# Side-chain preferences of an antibody Fv designed against cytochrome c

The target is a cytochrome c from Alphaproteobacteria, a member of a family of heme proteins known for electron transfer. The binding site spans helices and loops that present aromatic side chains alongside histidines, glutamines and arginines.

Target sequence: MVGIALGAAALAGGWIWLRAKSSGIDYTDSAQVAQGKALYLTHCASCHGEQLQGEPDWQTRKPTGELPAPPHDSSGHTWHHPEQQLFAIIKHGMARFAPPGYKTAMPSFVGVMTDAEIRSVLAYIESTWPPEIHQRRAALDKR

Starting Fv: VH: EVQLVESGGGLVQPGGSLRLSCAASEITFDIFGMRWVRQAPGKGLEWVSDIDYGGDTYYADSVKGRFSISRDNSKNTMYLQMSDLRAEDTAVYYCAREPFVGFGGMDVWGQGTTVTVSS VL: DIQMTQSPASLSASVGDRVTISCQASQDIYNDLNWYQHKPGRAPKLLIFDAAILQTGVPSRFSGSGSGTHFTLTISSLQPEDIATYYCLQDFDPPVTFGGGTKVEIK

Co-folded model of the target and the binder:
Amino acid sequence: MVGIALGAAALAGGWIWLRAKSSGIDYTDSAQVAQGKALYLTHCASCHGEQLQGEPDWQTRKPTGELPAPPHDSSGHTWHHPEQQLFAIIKHGMARFAPPGYKTAMPSFVGVMTDAEIRSVLAYIESTWPPEIHQRRAALDKR
Amino acid sequence: EVQLVESGGGLVQPGGSLRLSCAASEITFDIFGMRWVRQAPGKGLEWVSDIDYGGDTYYADSVKGRFSISRDNSKNTMYLQMSDLRAEDTAVYYCAREPFVGFGGMDVWGQGTTVTVSS
Amino acid sequence: DIQMTQSPASLSASVGDRVTISCQASQDIYNDLNWYQHKPGRAPKLLIFDAAILQTGVPSRFSGSGSGTHFTLTISSLQPEDIATYYCLQDFDPPVTFGGGTKVEIK
């Protein structure tokens, strides 16, 4: 029984690790996470907060029509979305993917961060999420 | 502007089959999931099936084994193949786009197609 | 499966009244709760996503609140065009589940 339990845990852990390796985003890689934290503080924190808390009243549109910067922790909605979508939003900006007329202050980071740097930012953000969010996201990515 | 148009509804006998289509006017169809939601006469909305951007499929227990969702990204079209139809499958069937970051929820819906299962 | 209990099943109110609709989840769904308006013969319409974010084009008299297991949709001043059935939906964990709906009518 112990061998079966260890084998099941290893398979689940291996599957999560293989998915992280295939995307190039690994929230358990301390070096990638450390790089991501530095990049987050440089490029993201001025809007999303040094503690990933977002702007005040982030769920209420500004008079100019855009939403404030959402939290990137579990109180926000970043974790609702697949990694591929999050990467594309950071790289290309929100407007590419939004309906016509959608207003956003989130810029494109093409030419500002490399693909590897964007992946490191995502690894850092993901490293702050509780285990049940990771479990939900594993089901989303599997879907 | 994104639009979804369902087709393929109609009258069918119990035990019969029907295929619904949902055509999208969205160039980025392949990065969204798609859903079927139905409403039986006098009832609320009920989730039927999902297909995600990677092609993985999910079904409500009430239709599992009888319905098959699929997508053809080259045609911007989602399908629902319905088999072994029952009276309780009578409903308006809506297709909807799965939410994207910052837009949440099913933000685009079709107008629906009616399926009637009756002898 | 996550059960969504919506109340009341129906209500009747006067134009200008404040209307509140409740939705209870059987487990923590964080903020992964959306509200839909459905008028007969029309496509359903997204009103509120992620518990509290108003969808573009939806009148500001609509608002959402809550997190975890308890959520509310509020219409601050009911208008004749708000006659509809309102549904909550959780999208936290499959299967996706709707509440039973709340039919809103004008007295």

HC and LC mark residues of the antibody's heavy and light chains, numbered sequentially along each chain. All structures and outcomes described here are computed, and none is measured.

Initially, HC CDR3 lies against target H81, Q85, I89 and the loop around F97. LC CDR1 and CDR3 cover target W79, H80 and R136, while LC CDR2 reaches target W58, Q59 and R61. Each mutant is built from, and compared with, the best design so far, called the reference.

## 1. LC D32M

With LC D32M, in CDR1, predicted binding is improved. The aspartate lies against target H80 and forms a salt bridge with R136. Methionine gives up that charge pair but packs against target W79, H80 and R136, suggesting that a flexible nonpolar chain suits the space between the rings and the arginine. This mutant becomes the reference.

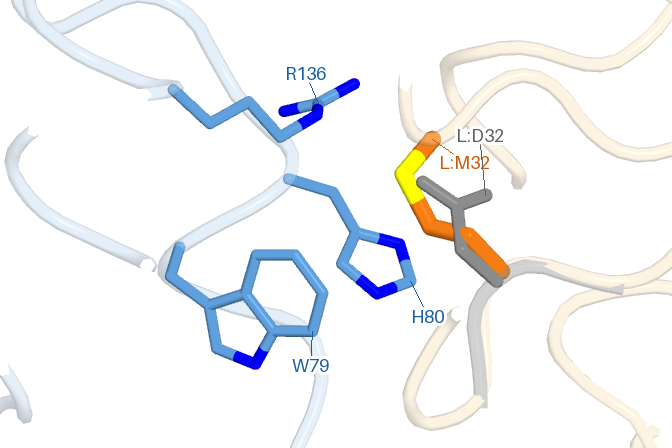
LC D32M beside target W79, H80 and R136, with the old side chain in gray, the new one in orange and target residues in blue. In every panel, a dashed line is a polar contact in that particular model; the text counts only contacts that most of the models share.

## 2. HC D52R/V101P

Predicted affinity increases with HC D52R/V101P. In CDR2, an aspartate that grazes target R143 becomes an arginine hydrogen-bonded to the backbone of target L140. In CDR3, the valine touches target M94 and Y102, whereas proline nestles against H81, Q85, L86 and I89 and may stiffen the loop. The whole pose shifts, so the contributions cannot be separated. Both replacements are carried forward.

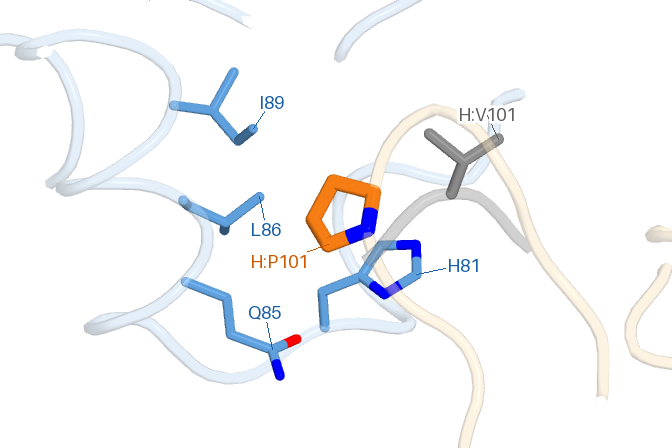
HC V101P with target H81, Q85, L86 and I89, the old binder overlaid on the new pose.

## 3. HC F32Y/Y53P

HC F32Y/Y53P comes out far behind in the prediction. Either aromatic residue at HC 32, in CDR1, only skims the target. Proline at HC 53, in CDR2, loses the tyrosine's packing and hydrogen bond with target Q84. The pose also moves, taking HC T28 and I31 away from target F97. This rearrangement may explain the loss, but it cannot be assigned to either replacement. The reference stands.

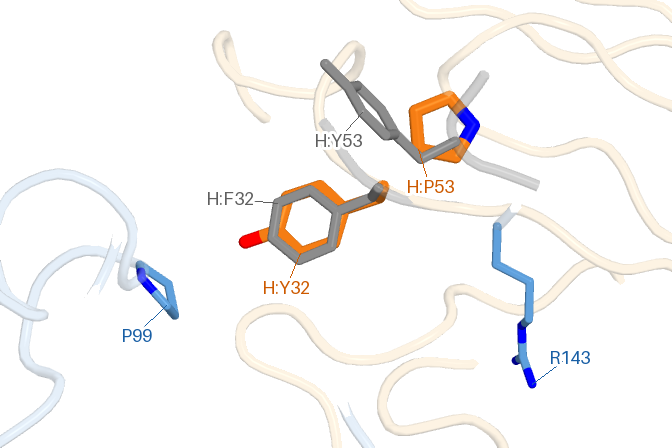
HC Y53P and F32Y with target P99 and R143, the old binder overlaid on the new pose.

## 4. HC R52S/F100I and LC F92L

The combination of HC R52S/F100I and LC F92L is markedly inferior by the score. Serine touches target R143 but lacks the arginine's bond to the L140 backbone. Isoleucine in HC CDR3 retains target Q85 while losing I89 and F97. Leucine in LC CDR3 still touches target R136, but loses W79 and the backbone hydrogen bond to R136. Both aliphatic side chains seem to cover less than the rings they replace, and the mutant is discarded.

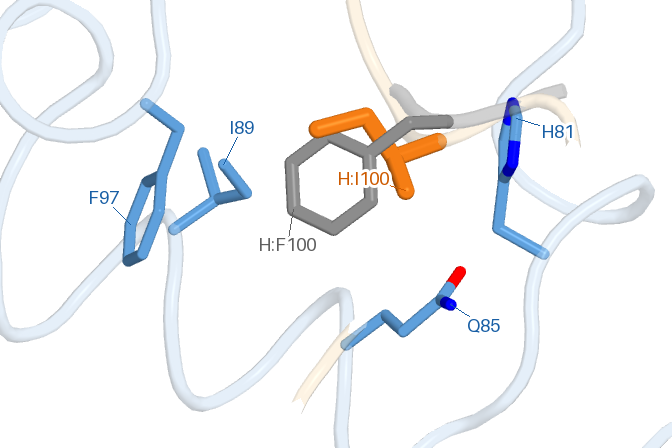
HC F100I near target H81, Q85, I89 and F97.

## 5. HC R52D/Y58F/F100V

Predicted binding is sharply reduced by HC R52D/Y58F/F100V. Aspartate at HC 52 has no stable partner. Phenylalanine at HC 58, in CDR2, still lies against target R143 but has no hydroxyl to bond with the L140 backbone. Valine at HC 100 merely brushes target H81 and Q85, leaving I89 and F97. The loss again accompanies removal of HC R52 and F100 together, and nothing is retained.

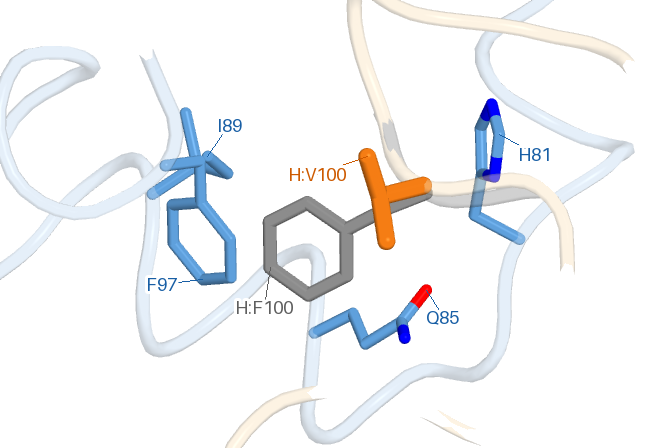
HC F100V near target H81, Q85, I89 and F97.

## 6. HC P101I

On its own, HC P101I is predicted to be severely damaging. Proline fits against target H81, Q85, L86 and I89, whereas isoleucine keeps only H81. Because this replacement is isolated, it shows that nonpolar character alone does not satisfy the prediction here. The compact ring, or the backbone shape it imposes, probably matters. Proline stays.

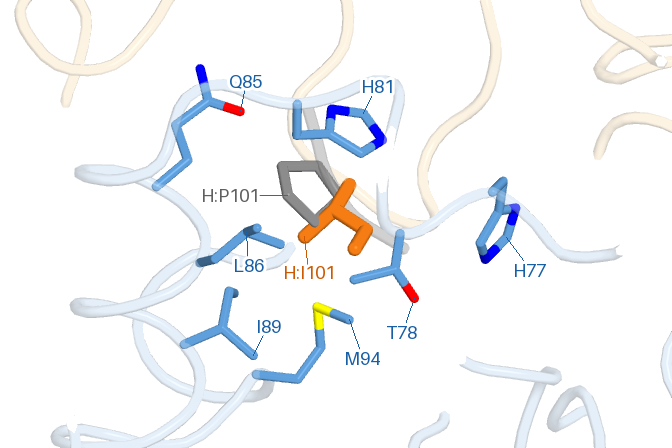
HC P101I among target H77, T78, H81, Q85, L86, I89 and M94.

## 7. HC Y58F and LC T56Y/D93L

HC Y58F with LC T56Y/D93L comes out ahead in the prediction. HC F58 exchanges the tyrosine's backbone hydrogen bond and R143 contact for packing on target L140 and K142. LC Y56, in CDR2, loses the threonine's hydrogen bond to target R61 and makes only glancing contact. In LC CDR3, an aspartate that scarcely reaches target L140 becomes a leucine resting against R136.

Added nonpolar contact around target R136 and L140 plausibly outweighs the lost hydrogen bonds. All three replacements enter the reference, so HC Y58F, also present in mutant 5, is not prohibitive in itself.

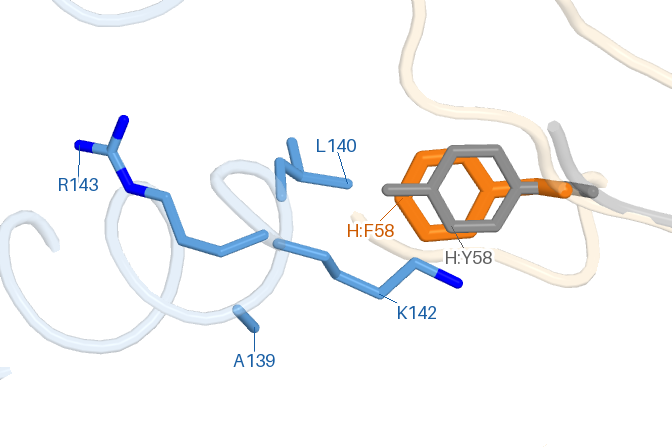
HC Y58F beside target A139, L140, K142 and R143.

## 8. HC T28D/G33Q and LC N31Y/F92M

Predicted affinity decreases steeply for HC T28D/G33Q with LC N31Y/F92M. In the reference, HC T28 touches target F97 and HC G33 lies near Q85. LC N31 hydrogen-bonds to target H80 and the G76 backbone, while LC F92 engages W79 and R136. The mutant has no reliably modelled pose, so its contacts cannot explain the result. Crowding at HC 33 or LC 31 is only a conjecture. The reference is kept.

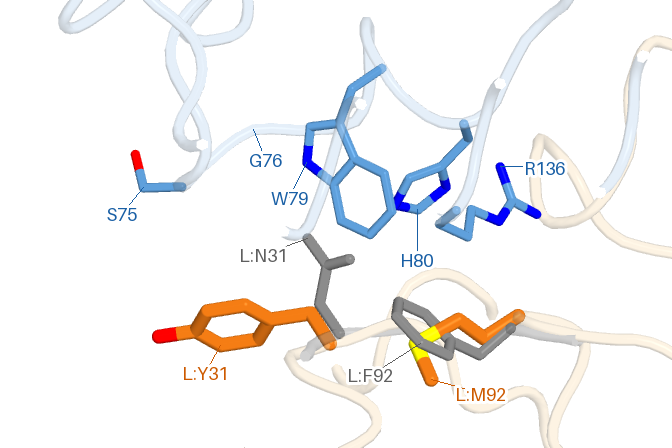
LC N31Y and F92M with target S75, G76, W79, H80 and R136, the mutant overlaid on the earlier design's pose.

## 9. HC R52N and LC M32Q

HC R52N with LC M32Q is inferior by the score. Asparagine loses the arginine's packing on target L140. Glutamine keeps target H80 and hydrogen-bonds to R136, but no longer touches W79. Like the original aspartate, it offers a polar interaction where nonpolar coverage appears preferable, although the change at HC 52 may share the blame. Neither replacement is adopted.

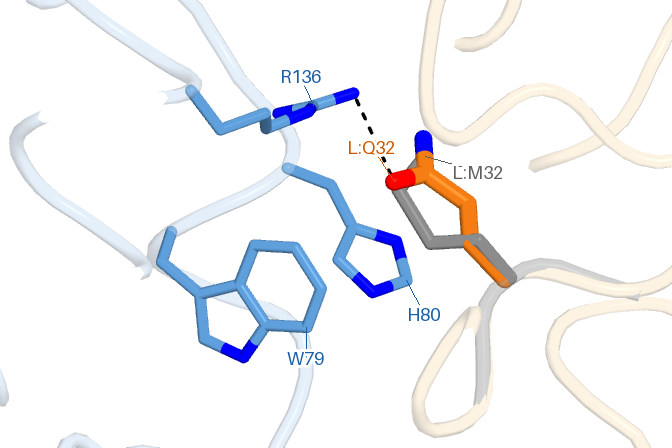
LC M32Q beside target W79, H80 and R136.

## 10. HC T28N/Y53P/D56L/P99G

The set HC T28N/Y53P/D56L/P99G is predicted to be advantageous. HC N28 preserves contact with target F97 and adds a hydrogen bond to the R96 backbone. In CDR2, HC D56 contacts target K142 but sits close to the like-charged D141; leucine removes that probable repulsion and packs on L140. HC P53 largely relinquishes target Q84, and HC G99 in CDR3, like the proline before it, hardly touches the target.

Elsewhere, HC R52 regains its bond to the target L140 backbone. No replacement can be credited alone, but the presence of HC Y53P shows that its part in mutant 3 is not a general penalty. This mutant becomes the reference.

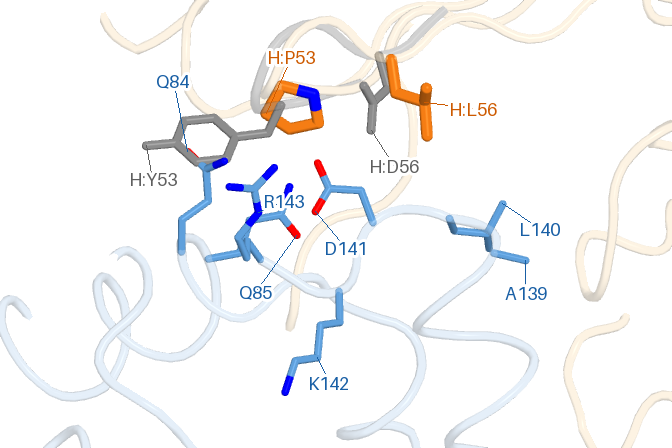
HC D56L and Y53P with target Q84, Q85 and A139 through R143.

## 11. LC L54Y/Y56S/F92L

LC L54Y/Y56S/F92L falls far behind in the prediction. The CDR2 replacements change little locally: LC 54 keeps its backbone hydrogen bond to target R61, and LC 56 remains peripheral. Leucine at LC 92 touches target W79 but loses R136, the converse of mutant 4. Phenylalanine apparently spans both where leucine does not. LC N31 also loses its bond to the target G76 backbone, and the mutant is set aside.

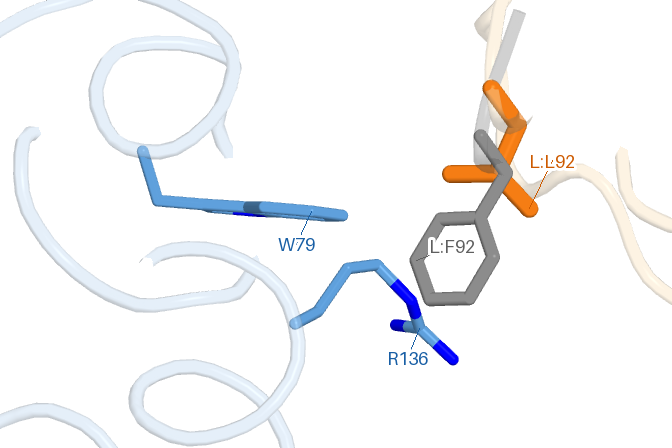
LC F92L with target W79 and R136.

## 12. HC F100Y/F103R

Predicted binding is greatly reduced with HC F100Y/F103R, both in CDR3. Tyrosine keeps target Q85 and F97 but trades I89 for M94 and A98. HC F103 covers target M94, F97, A98 and P99, of which arginine retains only P99. A charged group probably suits this nonpolar loop poorly, though the tyrosine's separate effect is unknown. Both phenylalanines remain.

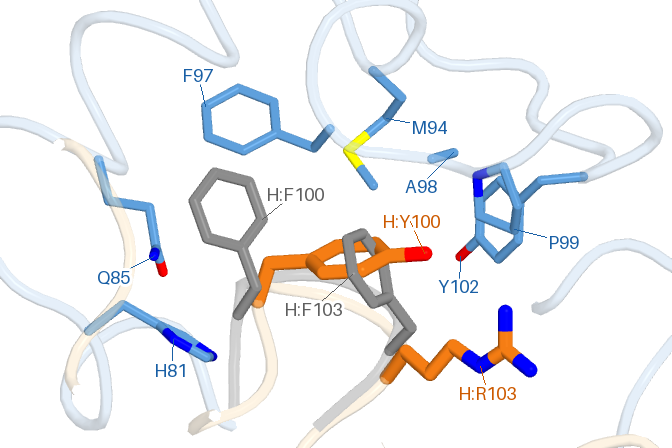
HC F100Y and F103R with target H81, Q85, M94, F97, A98, P99 and Y102.

## 13. HC P53R/G99R and LC F49I/A52F

HC P53R/G99R with LC F49I/A52F is predicted to be strongly damaging. HC R53 only grazes target Q84, while HC R99 and the framework residue LC I49 find no steady partner; all replace residues with marginal contacts. LC F52, in CDR2, adds target W58 to the alanine's Q59 contact. Meanwhile, HC N28 loses target R96 and F97, and HC I31 its bond to Q85. The added bulk may disturb neighboring loops, and the reference is unchanged.

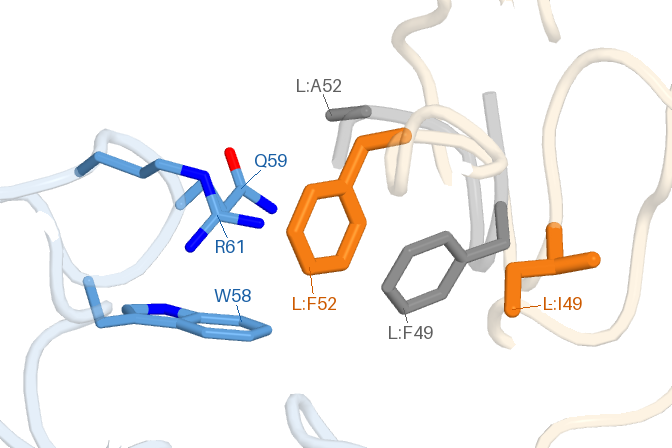
LC A52F and F49I near target W58, Q59 and R61.

## 14. HC L56V and LC D50H

With HC L56V and LC D50H, predicted affinity decreases. Valine touches target D141 in place of L140. In LC CDR2, aspartate hydrogen-bonds to target H77 and H80; histidine packs against both but bonds only to H80. LC A52 and I53 also lose target Q59 and W58, respectively. A small carboxylate may suit the histidine pair better, though the valine could also contribute. Neither replacement is kept.

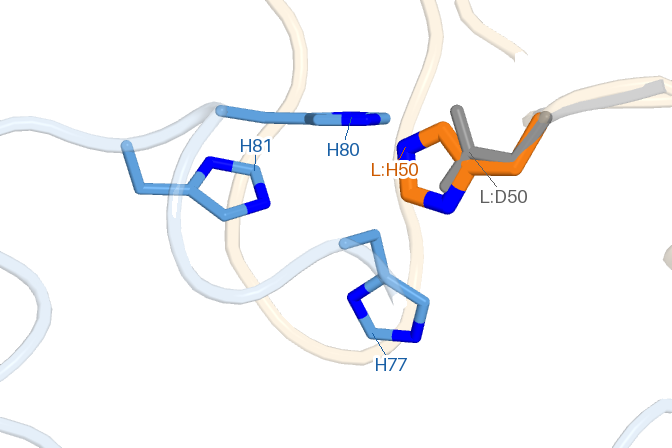
LC D50H beside target H77, H80 and H81.

## The resulting design and the target's preferences

The best design is mutant 10, which carries HC T28N/D52R/Y53P/D56L/Y58F/P99G/V101P and LC D32M/T56Y/D93L. It is far superior to the starting Fv by the score, and its interface is modelled with confidence.

Final Fv: VH: EVQLVESGGGLVQPGGSLRLSCAASEINFDIFGMRWVRQAPGKGLEWVSDIRPGGLTFYADSVKGRFSISRDNSKNTMYLQMSDLRAEDTAVYYCAREGFPGFGGMDVWGQGTTVTVSS VL: DIQMTQSPASLSASVGDRVTISCQASQDIYNMLNWYQHKPGRAPKLLIFDAAILQYGVPSRFSGSGSGTHFTLTISSLQPEDIATYYCLQDFLPPVTFGGGTKVEIK

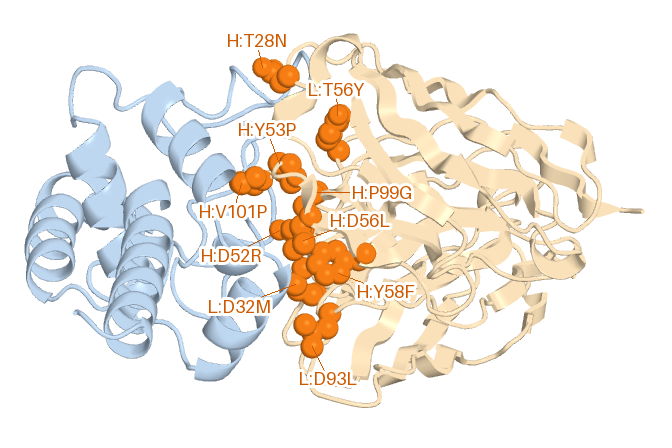
The final complex, with the target in pale blue, the binder in pale orange and side chains that differ from the start as orange spheres.

The predictions favor a nonpolar center with well-placed polar contacts around it. The clearest preferences, each tested alone, are proline over isoleucine at HC 101, against target H81, Q85 and I89, and methionine over aspartate at LC 32, against target W79, H80 and R136.

The remaining evidence comes from combined replacements. It favors phenylalanine at HC 100 and 103 for the surface around target F97, and at LC 92 to span target W79 and R136. Around target L140, it favors the long arginine at HC 52 with nonpolar HC L56 and F58, and LC L93 against nearby R136. Small polar side chains appear suited to LC 31 and 50, facing target H80 and its neighbors, and to HC 28, beside the target R96 backbone.

The predictions discourage replacing the central phenylalanines or proline, shortening HC R52, putting an acidic group beside target D141, and crowding marginal positions with large side chains. An added hydrogen bond or salt bridge is not expected to help reliably when it costs packing against the target's aromatic and aliphatic residues.